Scientist: The target is bacterioferritin from Paeniclostridium, or possibly one domain of it.

Target sequence: MKEYNNQVYVSSQPYPSIRVKGKNIFYAEILMDDYAGYISEFSAISQYIYHSLDLGKVDKNLANMYIQISKVEMHHLDILGQVITLLGGNPQYRGSYSTNFKPWNGSFVYYGVNICERLYKDLESEYSAIASYKRHIEIIDDEYIRKILQRIILDEKVHIKHFKSAIKKYCN

Starting minibinder: ELTDEQAIKIYEKWFRSEIKVMKAEGASKEEMEEQKKLFEEHLVEPHIKGEKDKEKMKEIMEKIIEEILQ

Co-folded model of the target and the binder:
Amino acid sequence: MKEYNNQVYVSSQPYPSIRVKGKNIFYAEILMDDYAGYISEFSAISQYIYHSLDLGKVDKNLANMYIQISKVEMHHLDILGQVITLLGGNPQYRGSYSTNFKPWNGSFVYYGVNICERLYKDLESEYSAIASYKRHIEIIDDEYIRKILQRIILDEKVHIKHFKSAIKKYCN
Amino acid sequence: ELTDEQAIKIYEKWFRSEIKVMKAEGASKEEMEEQKKLFEEHLVEPHIKGEKDKEKMKEIMEKIIEEILQ
Repeated sequence: MKEYNNQVYVSSQPYPSIRVKGKNIFYAEILMDDYAGYISEFSAISQYIYHSLDLGKVDKNLANMYIQISKVEMHHLDILGQVITLLGGNPQYRGSYSTNFKPWNGSFVYYGVNICERLYKDLESEYSAIASYKRHIEIIDDEYIRKILQRIILDEKVHIKHFKSAIKKYCN
Repeated sequence: ELTDEQAIKIYEKWFRSEIKVMKAEGASKEEMEEQKKLFEEHLVEPHIKGEKDKEKMKEIMEKIIEEILQ
């Protein structure tokens, strides 16, 4: 891609090649939680799109921030889905451990309408995502996967910066 | 293709990580045992081939719960 339309919401570092050392169904199952678990890329996409739609007639700048961040999370979902596939998994919309191996569902999304409360919830979700990626980096003995997860973490840190800035503006 | 021995090493690391999180969040022993049963049903039984290695993995998971609750 020539440029991201949303360079403000991604790290400046390039994404690494999407590779794995070999098939590993156990690593695929670990990554299913990051893909479509309770705290996951799919949950973030769904929640940020909802927040953007709900804000659309109230605050266009904040709605735009949410839709642009959701596009970054869509890219992360695609990366994880490709890694899961290379590992021999099937990236259906479910987690593993975090969803008791059941499908993802809409109850994982926070639907509150208070601007300040949703910003804090979304900030918490970004920190939780980073913590999950760090734990998985410690477990997964595959440097290609580790580099991918480390790179995703850099984007999550950019999102945290934007959520903190929005909190200062909207939560005083 | 991974051997059962390699799978056990990965699953031990993973299960230990998850039980540590559960303890930090205030989970009871009963809740940890329920997660162990789900792990057995969905990860151990379908992906570890040898019956002795399945039993070894179940024993390892129980020891992890006991150790973390000390």

What is the site like?

Colleague: The target's helices contribute Phe26, Tyr27, Glu29, Ile30, Asp33, Arg135 and Ile139, among others, and its loops add Asn24, Ser96, Tyr97, Ser98, Asn100 and Phe101. The binder faces them mainly with two helices. All the structures and binding outcomes here are computed rather than measured.

Scientist: Does Leu2→Phe in the binder leave binding unchanged?

Colleague: No, predicted binding goes down. Both side chains reach from a loop to the target's Asn24 and Phe26, and binder Trp14 gains contact with target Tyr97. These contacts don't explain the drop.

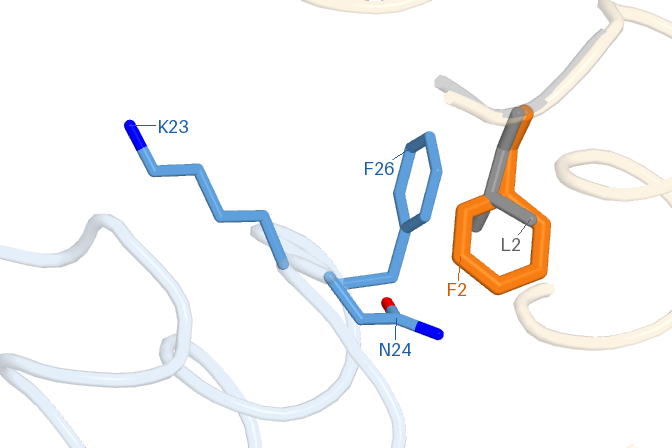
Leu2→Phe beside target Lys23, Asn24 and Phe26, with the old side chain gray, the new one orange and target residues blue. The close-ups each come from a single predicted structure, whose polar contacts are dashed; the description keeps to bonds found in a majority of the models.

Scientist: Could Tyr11→Arg boost binding?

Colleague: No, it likely reduces binding sharply. Tyrosine in the first helix rests against target Phe26, while the arginine mutant has no reliably predicted placement. A flexible, charged chain may be a poor substitute for ring-to-ring packing.

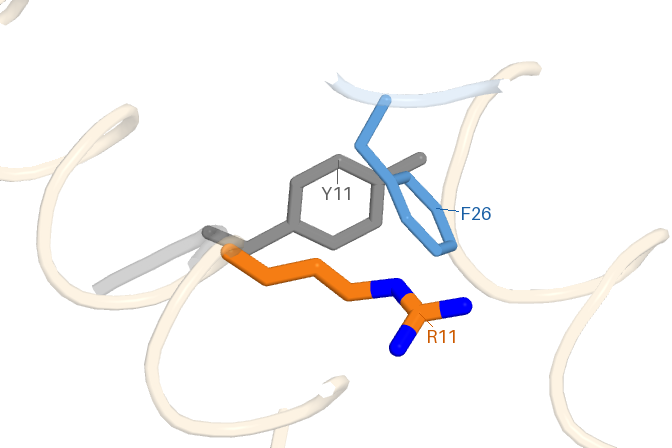
Tyr11→Arg with target Phe26.

Scientist: Is Ile10→Met a downgrade from the running best?

Colleague: Yes, a large predicted downgrade. Methionine keeps isoleucine's contacts with target Phe26 and Tyr27 and adds Asn24, while binder Glu18 gains a salt bridge to target Arg135. The added contacts leave the loss unexplained.

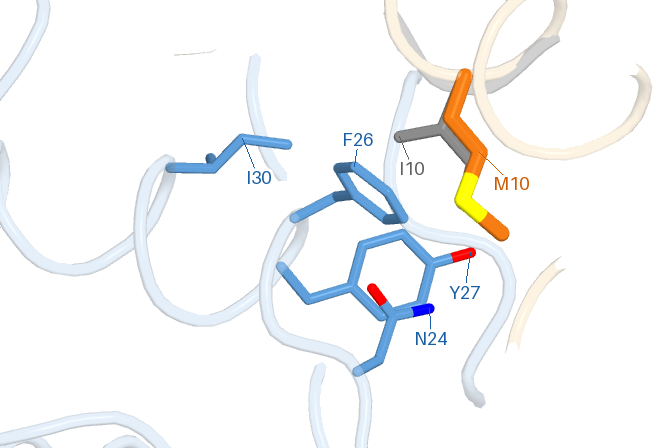
Ile10→Met among target Asn24, Phe26, Tyr27 and Ile30.

Scientist: Does Ala7→Leu loosen the binder's hold?

Colleague: Yes, the modelled hold is much reduced. Alanine in the first helix lies against target Phe26, and with leucine no convincing arrangement emerges. There may be room for little more than a methyl group.

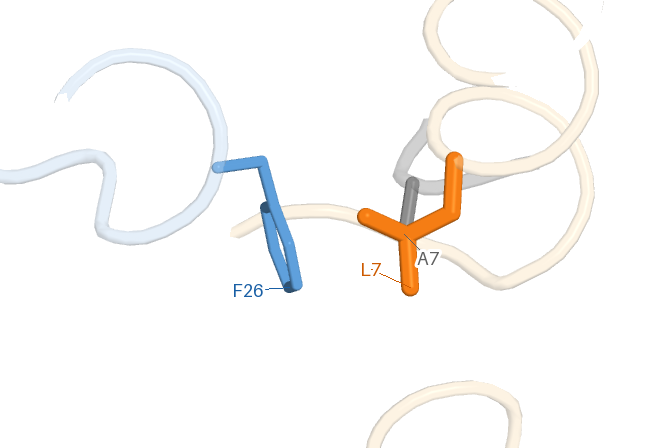
Ala7→Leu with target Phe26.

Scientist: Does Leu38→Phe sacrifice binding strength?

Colleague: Yes, a great deal of predicted strength. Either residue touches target Asn100 from the second helix, so the contacts offer no explanation, though the ring may be too bulky.

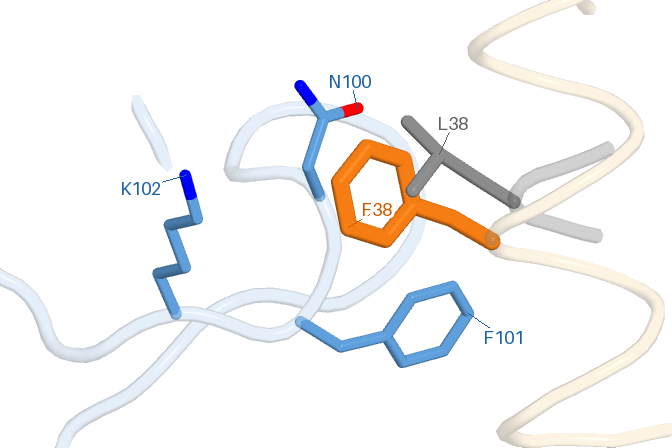
Leu38→Phe near target Asn100, Phe101 and Lys102.

Scientist: With Gln35→Phe, does the binder become less sticky?

Colleague: Yes, it is expected to be less sticky. Position 35, in the second helix, still meets target Tyr97, but binder Phe39 loses that contact. Binder Glu18 also leaves the like-charged target Asp33, apparently without compensating. A side chain unable to hydrogen-bond may suit this loop poorly.

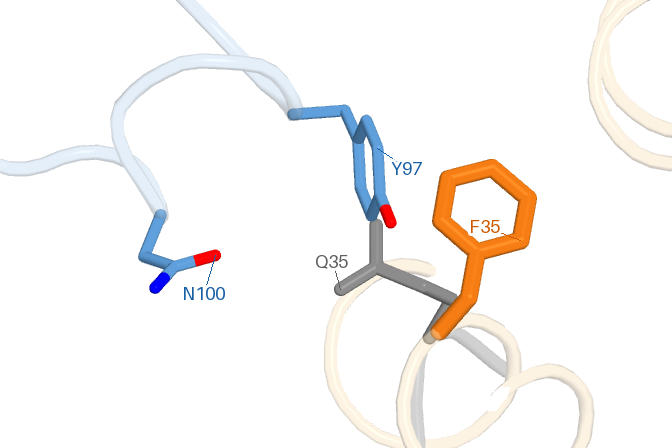
Gln35→Phe near target Tyr97 and Asn100.

Scientist: Does Trp14→Lys leave binding unchanged?

Colleague: No, computed binding falls steeply. Tryptophan in the first helix spans target Glu29, Ile30, Ser96 and Ile139. Lysine keeps the isoleucines, reaches Tyr97 and hydrogen-bonds to His136, but loses Glu29 and Ser96. A thin, charged chain probably cannot replace the broad ring over this partly greasy patch.

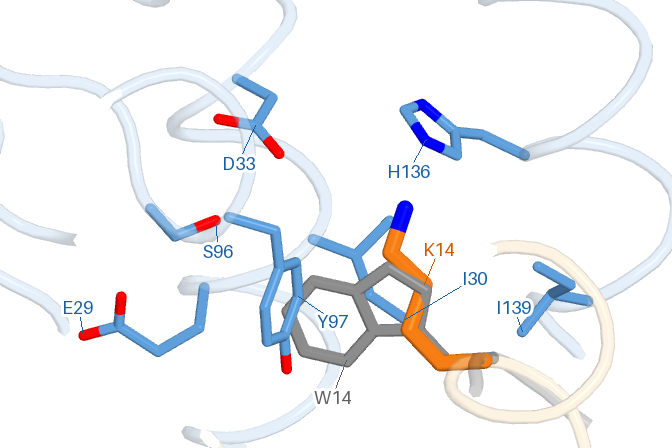
Trp14→Lys among target Glu29, Ile30, Ser96, Tyr97, His136 and Ile139.

Scientist: Could Leu38→Pro boost binding?

Colleague: No, binding likely stays level. Proline keeps target Asn100 and adds Phe101, and binder Trp14 reaches target Tyr97. Proline often strains helices, but its compact shape seems tolerated here. The running best keeps leucine.

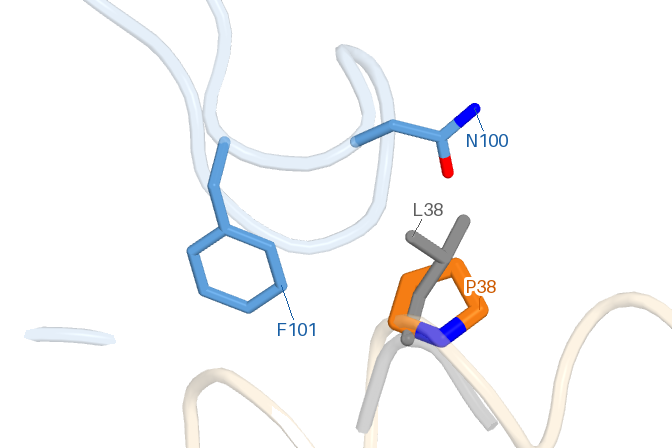
Leu38→Pro beside target Asn100 and Phe101.

Scientist: Should Tyr11→Phe be considered a downgrade?

Colleague: No, it is a predicted upgrade and becomes the running best. The ring still sits against target Phe26, although binder Ile10 loses that contact. Given the arginine result too, this spot seems to prefer a wholly nonpolar ring.

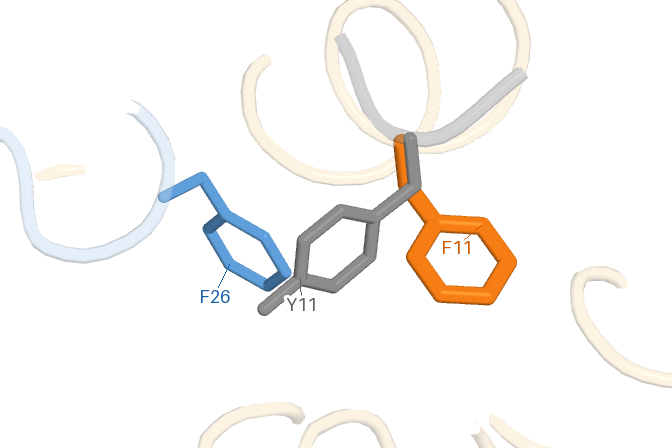
Tyr11→Phe with target Phe26.

Scientist: Does Ala7→Leu/Trp14→Asn/His47→Val reduce the hold?

Colleague: Yes, the predicted hold is far weaker, and the binder sits differently. Positions 7 and 47 leave target Phe26: Leu7 only grazes Tyr97 and Asn100, and Val47 only Asn100. Asn14 trades tryptophan's broad packing for contact and hydrogen bonds with target Arg135. Leucine at 7 also fared badly alone, but the blame here can't be divided.

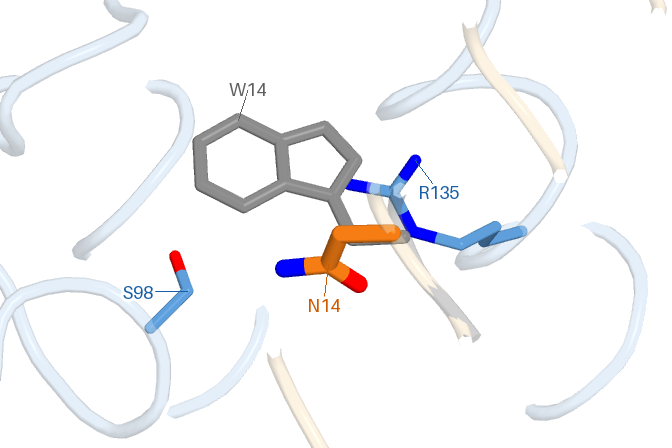
Trp14→Asn near target Ser98 and Arg135, with the old binder laid onto the new pose.

Scientist: Does Leu43→Phe sacrifice strength?

Colleague: Yes, predicted strength drops greatly. This second-helix position keeps target Glu29 and Phe101 and adds Phe26, but binder Gln35 loses a hydrogen bond to the backbone of target Tyr97. The larger ring may disturb the fit along that loop.

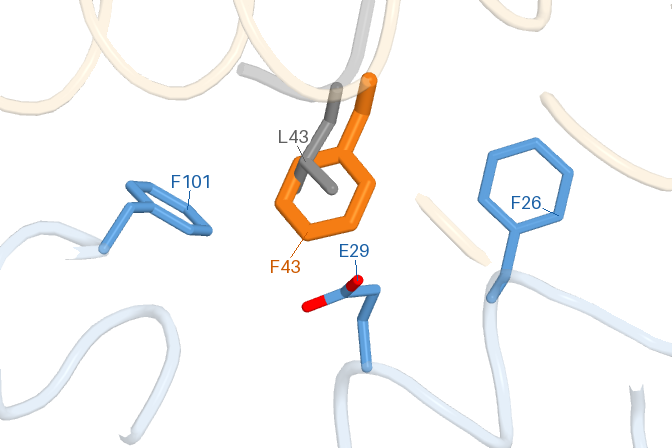
Leu43→Phe among target Phe26, Glu29 and Phe101.

Scientist: Does Gln35→Lys make the binder less sticky?

Colleague: No, it is modelled as stickier and joins Phe11 in the running best. Lysine preserves the packing and backbone hydrogen bond with target Tyr97, and adds a hydrogen bond to Asn100. Its long chain and terminal amine plausibly tie those loop residues together.

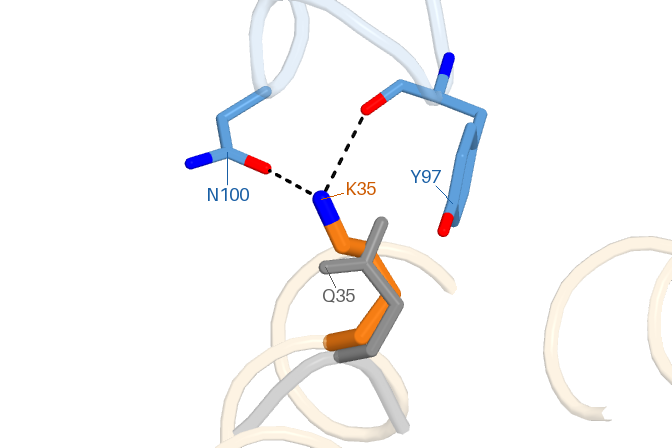
Gln35→Lys beside target Tyr97 and Asn100.

Scientist: Does Glu1→Ser/Ala7→Ile/Leu43→Phe leave binding unchanged?

Colleague: No, predicted binding goes far down. Position 1 has no lasting target contact either way, and Ile7 still meets target Phe26. Phe43 keeps Glu29 and gains Phe26, but both it and binder Leu38 lose target Phe101. Crowding at 7 or 43 could be responsible, though neither is isolated here.

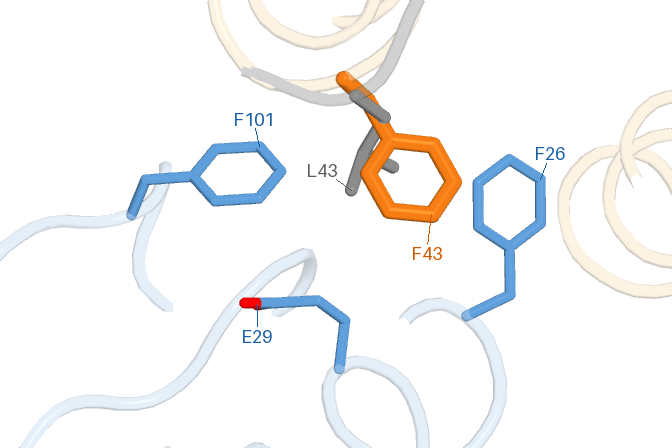
Leu43→Phe with target Phe26, Glu29 and Phe101.

Scientist: Could Leu43→Phe/Glu45→Asp/Ile48→Leu boost binding?

Colleague: Yes, it likely does, and all three mutations enter the running best. Phe43 adds target Phe26 and Tyr97 to Glu29 and Phe101. In the binder's loop, position 45 stays off the target and position 48 lets go of Phe26.

Elsewhere, binder Ile10 regains target Phe26, Trp14 swaps Ser96 for Tyr97, and Glu18 hydrogen-bonds to Ser98, while Leu2 loses Asn24 and Met22 loses Tyr97. Phe43 fared badly in the earlier mutants, so the loop changes may make room for it, but no single mutation can be credited.

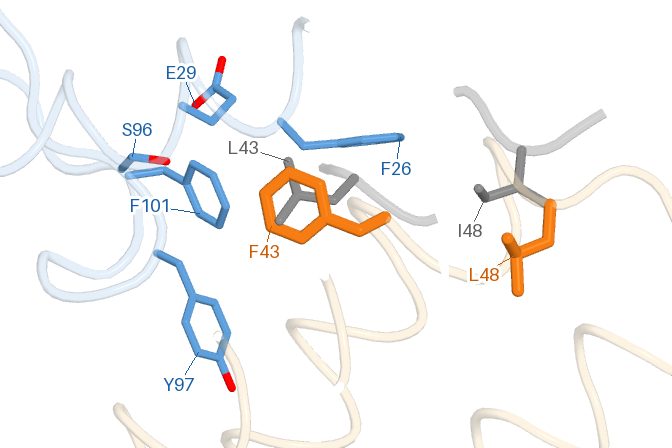
Leu43→Phe and Ile48→Leu near target Phe26, Glu29, Ser96, Tyr97 and Phe101.

Scientist: Is Lys35→Glu a downgrade?

Colleague: Yes, a severe one in the predictions. Glutamate still touches target Tyr97 but loses lysine's hydrogen bonds to it and Asn100. Binder Glu18 loses target Ser98 and Leu38 loses Tyr97, though Ser17 gains Ile139. A carboxylate cannot donate hydrogen bonds as an amine does, which probably matters here.

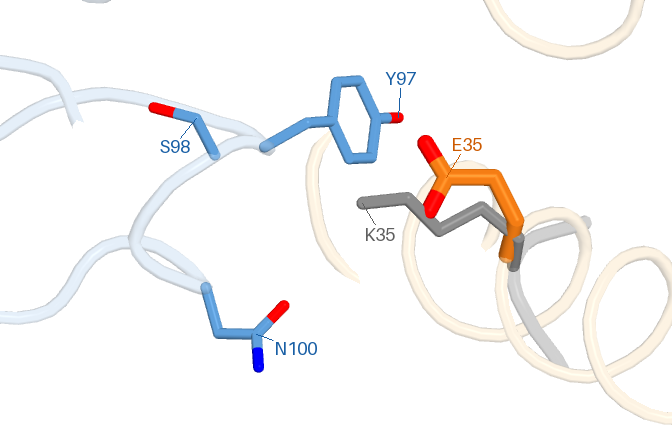
Lys35→Glu near target Tyr97, Ser98 and Asn100.

Scientist: Does Lys35→Arg weaken the hold?

Colleague: Yes, the computed hold is much weaker. Arginine also rests on target Tyr97 without the hydrogen bonds to it or Asn100, and binder Glu18 again loses target Ser98. Positive charge alone seems insufficient, and the wide, flat tip may not fit where lysine's amine does.

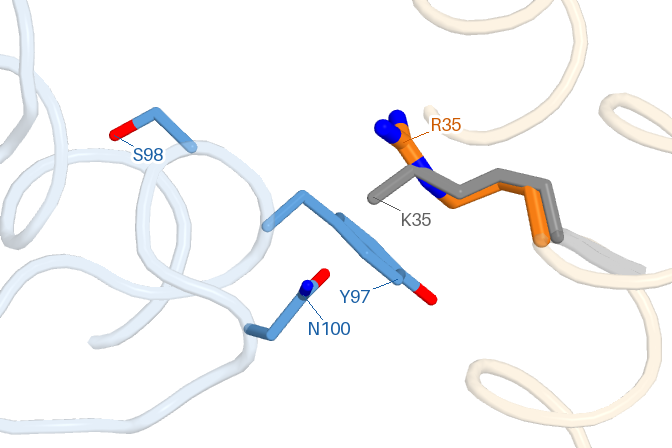
Lys35→Arg near target Tyr97, Ser98 and Asn100.

Scientist: Does Phe39→Trp sacrifice strength?

Colleague: Yes, the predicted loss is large. Phenylalanine in the second helix leans on target Tyr97, whereas tryptophan makes no persistent target contact. Binder Trp14 loses Tyr97 too, and Glu18 loses Ser98, suggesting that the bigger ring unsettles its neighbors.

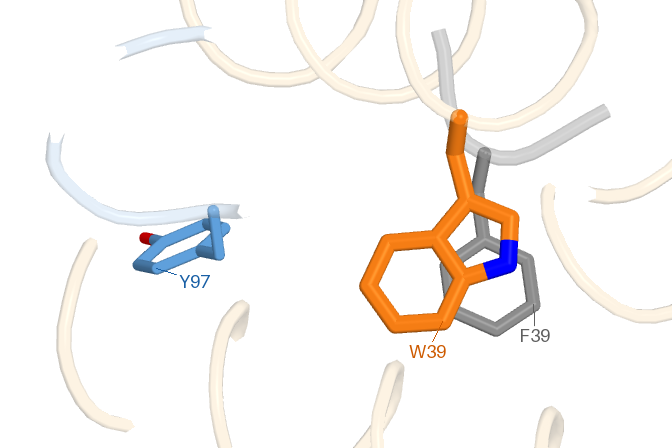
Phe39→Trp with target Tyr97.

Scientist: Which design is best overall?

Colleague: The one carrying Tyr11→Phe/Gln35→Lys/Leu43→Phe/Glu45→Asp/Ile48→Leu. It is predicted to bind far better than the start, with a confidently modelled interface.

Final sequence: ELTDEQAIKIFEKWFRSEIKVMKAEGASKEEMEEKKKLFEEHFVDPHLKGEKDKEKMKEIMEKIIEEILQ

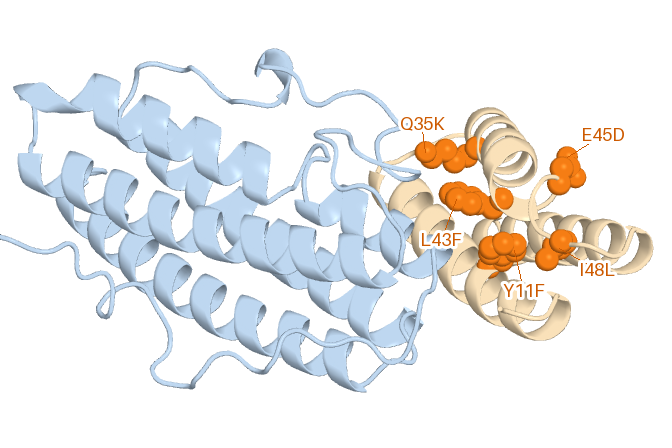
The whole final complex, with the target pale blue, the binder pale orange and side chains that differ from the start as orange spheres.

Scientist: What does this target want from a binder?

Colleague: The predictions favor closely fitted nonpolar side chains around target Phe26: binder Leu2, Ile10 and Phe11, with a small alanine at 7. They favor broad Trp14 across the target's Ile30 and Ile139 patch. Along the target loop from Tyr97 to Phe101, they favor Lys35 for hydrogen bonding, Phe39 for packing, and leucine or proline at 38. Phe43 links that loop to Phe26, but is favored only in the mutant that also has Asp45 and Leu48.

They disfavor extra bulk at 2, 7, 38 and 39, methionine at 10, arginine at 11, lysine at 14, and phenylalanine, glutamate or arginine at 35. Added contacts alone do not reliably improve predicted binding.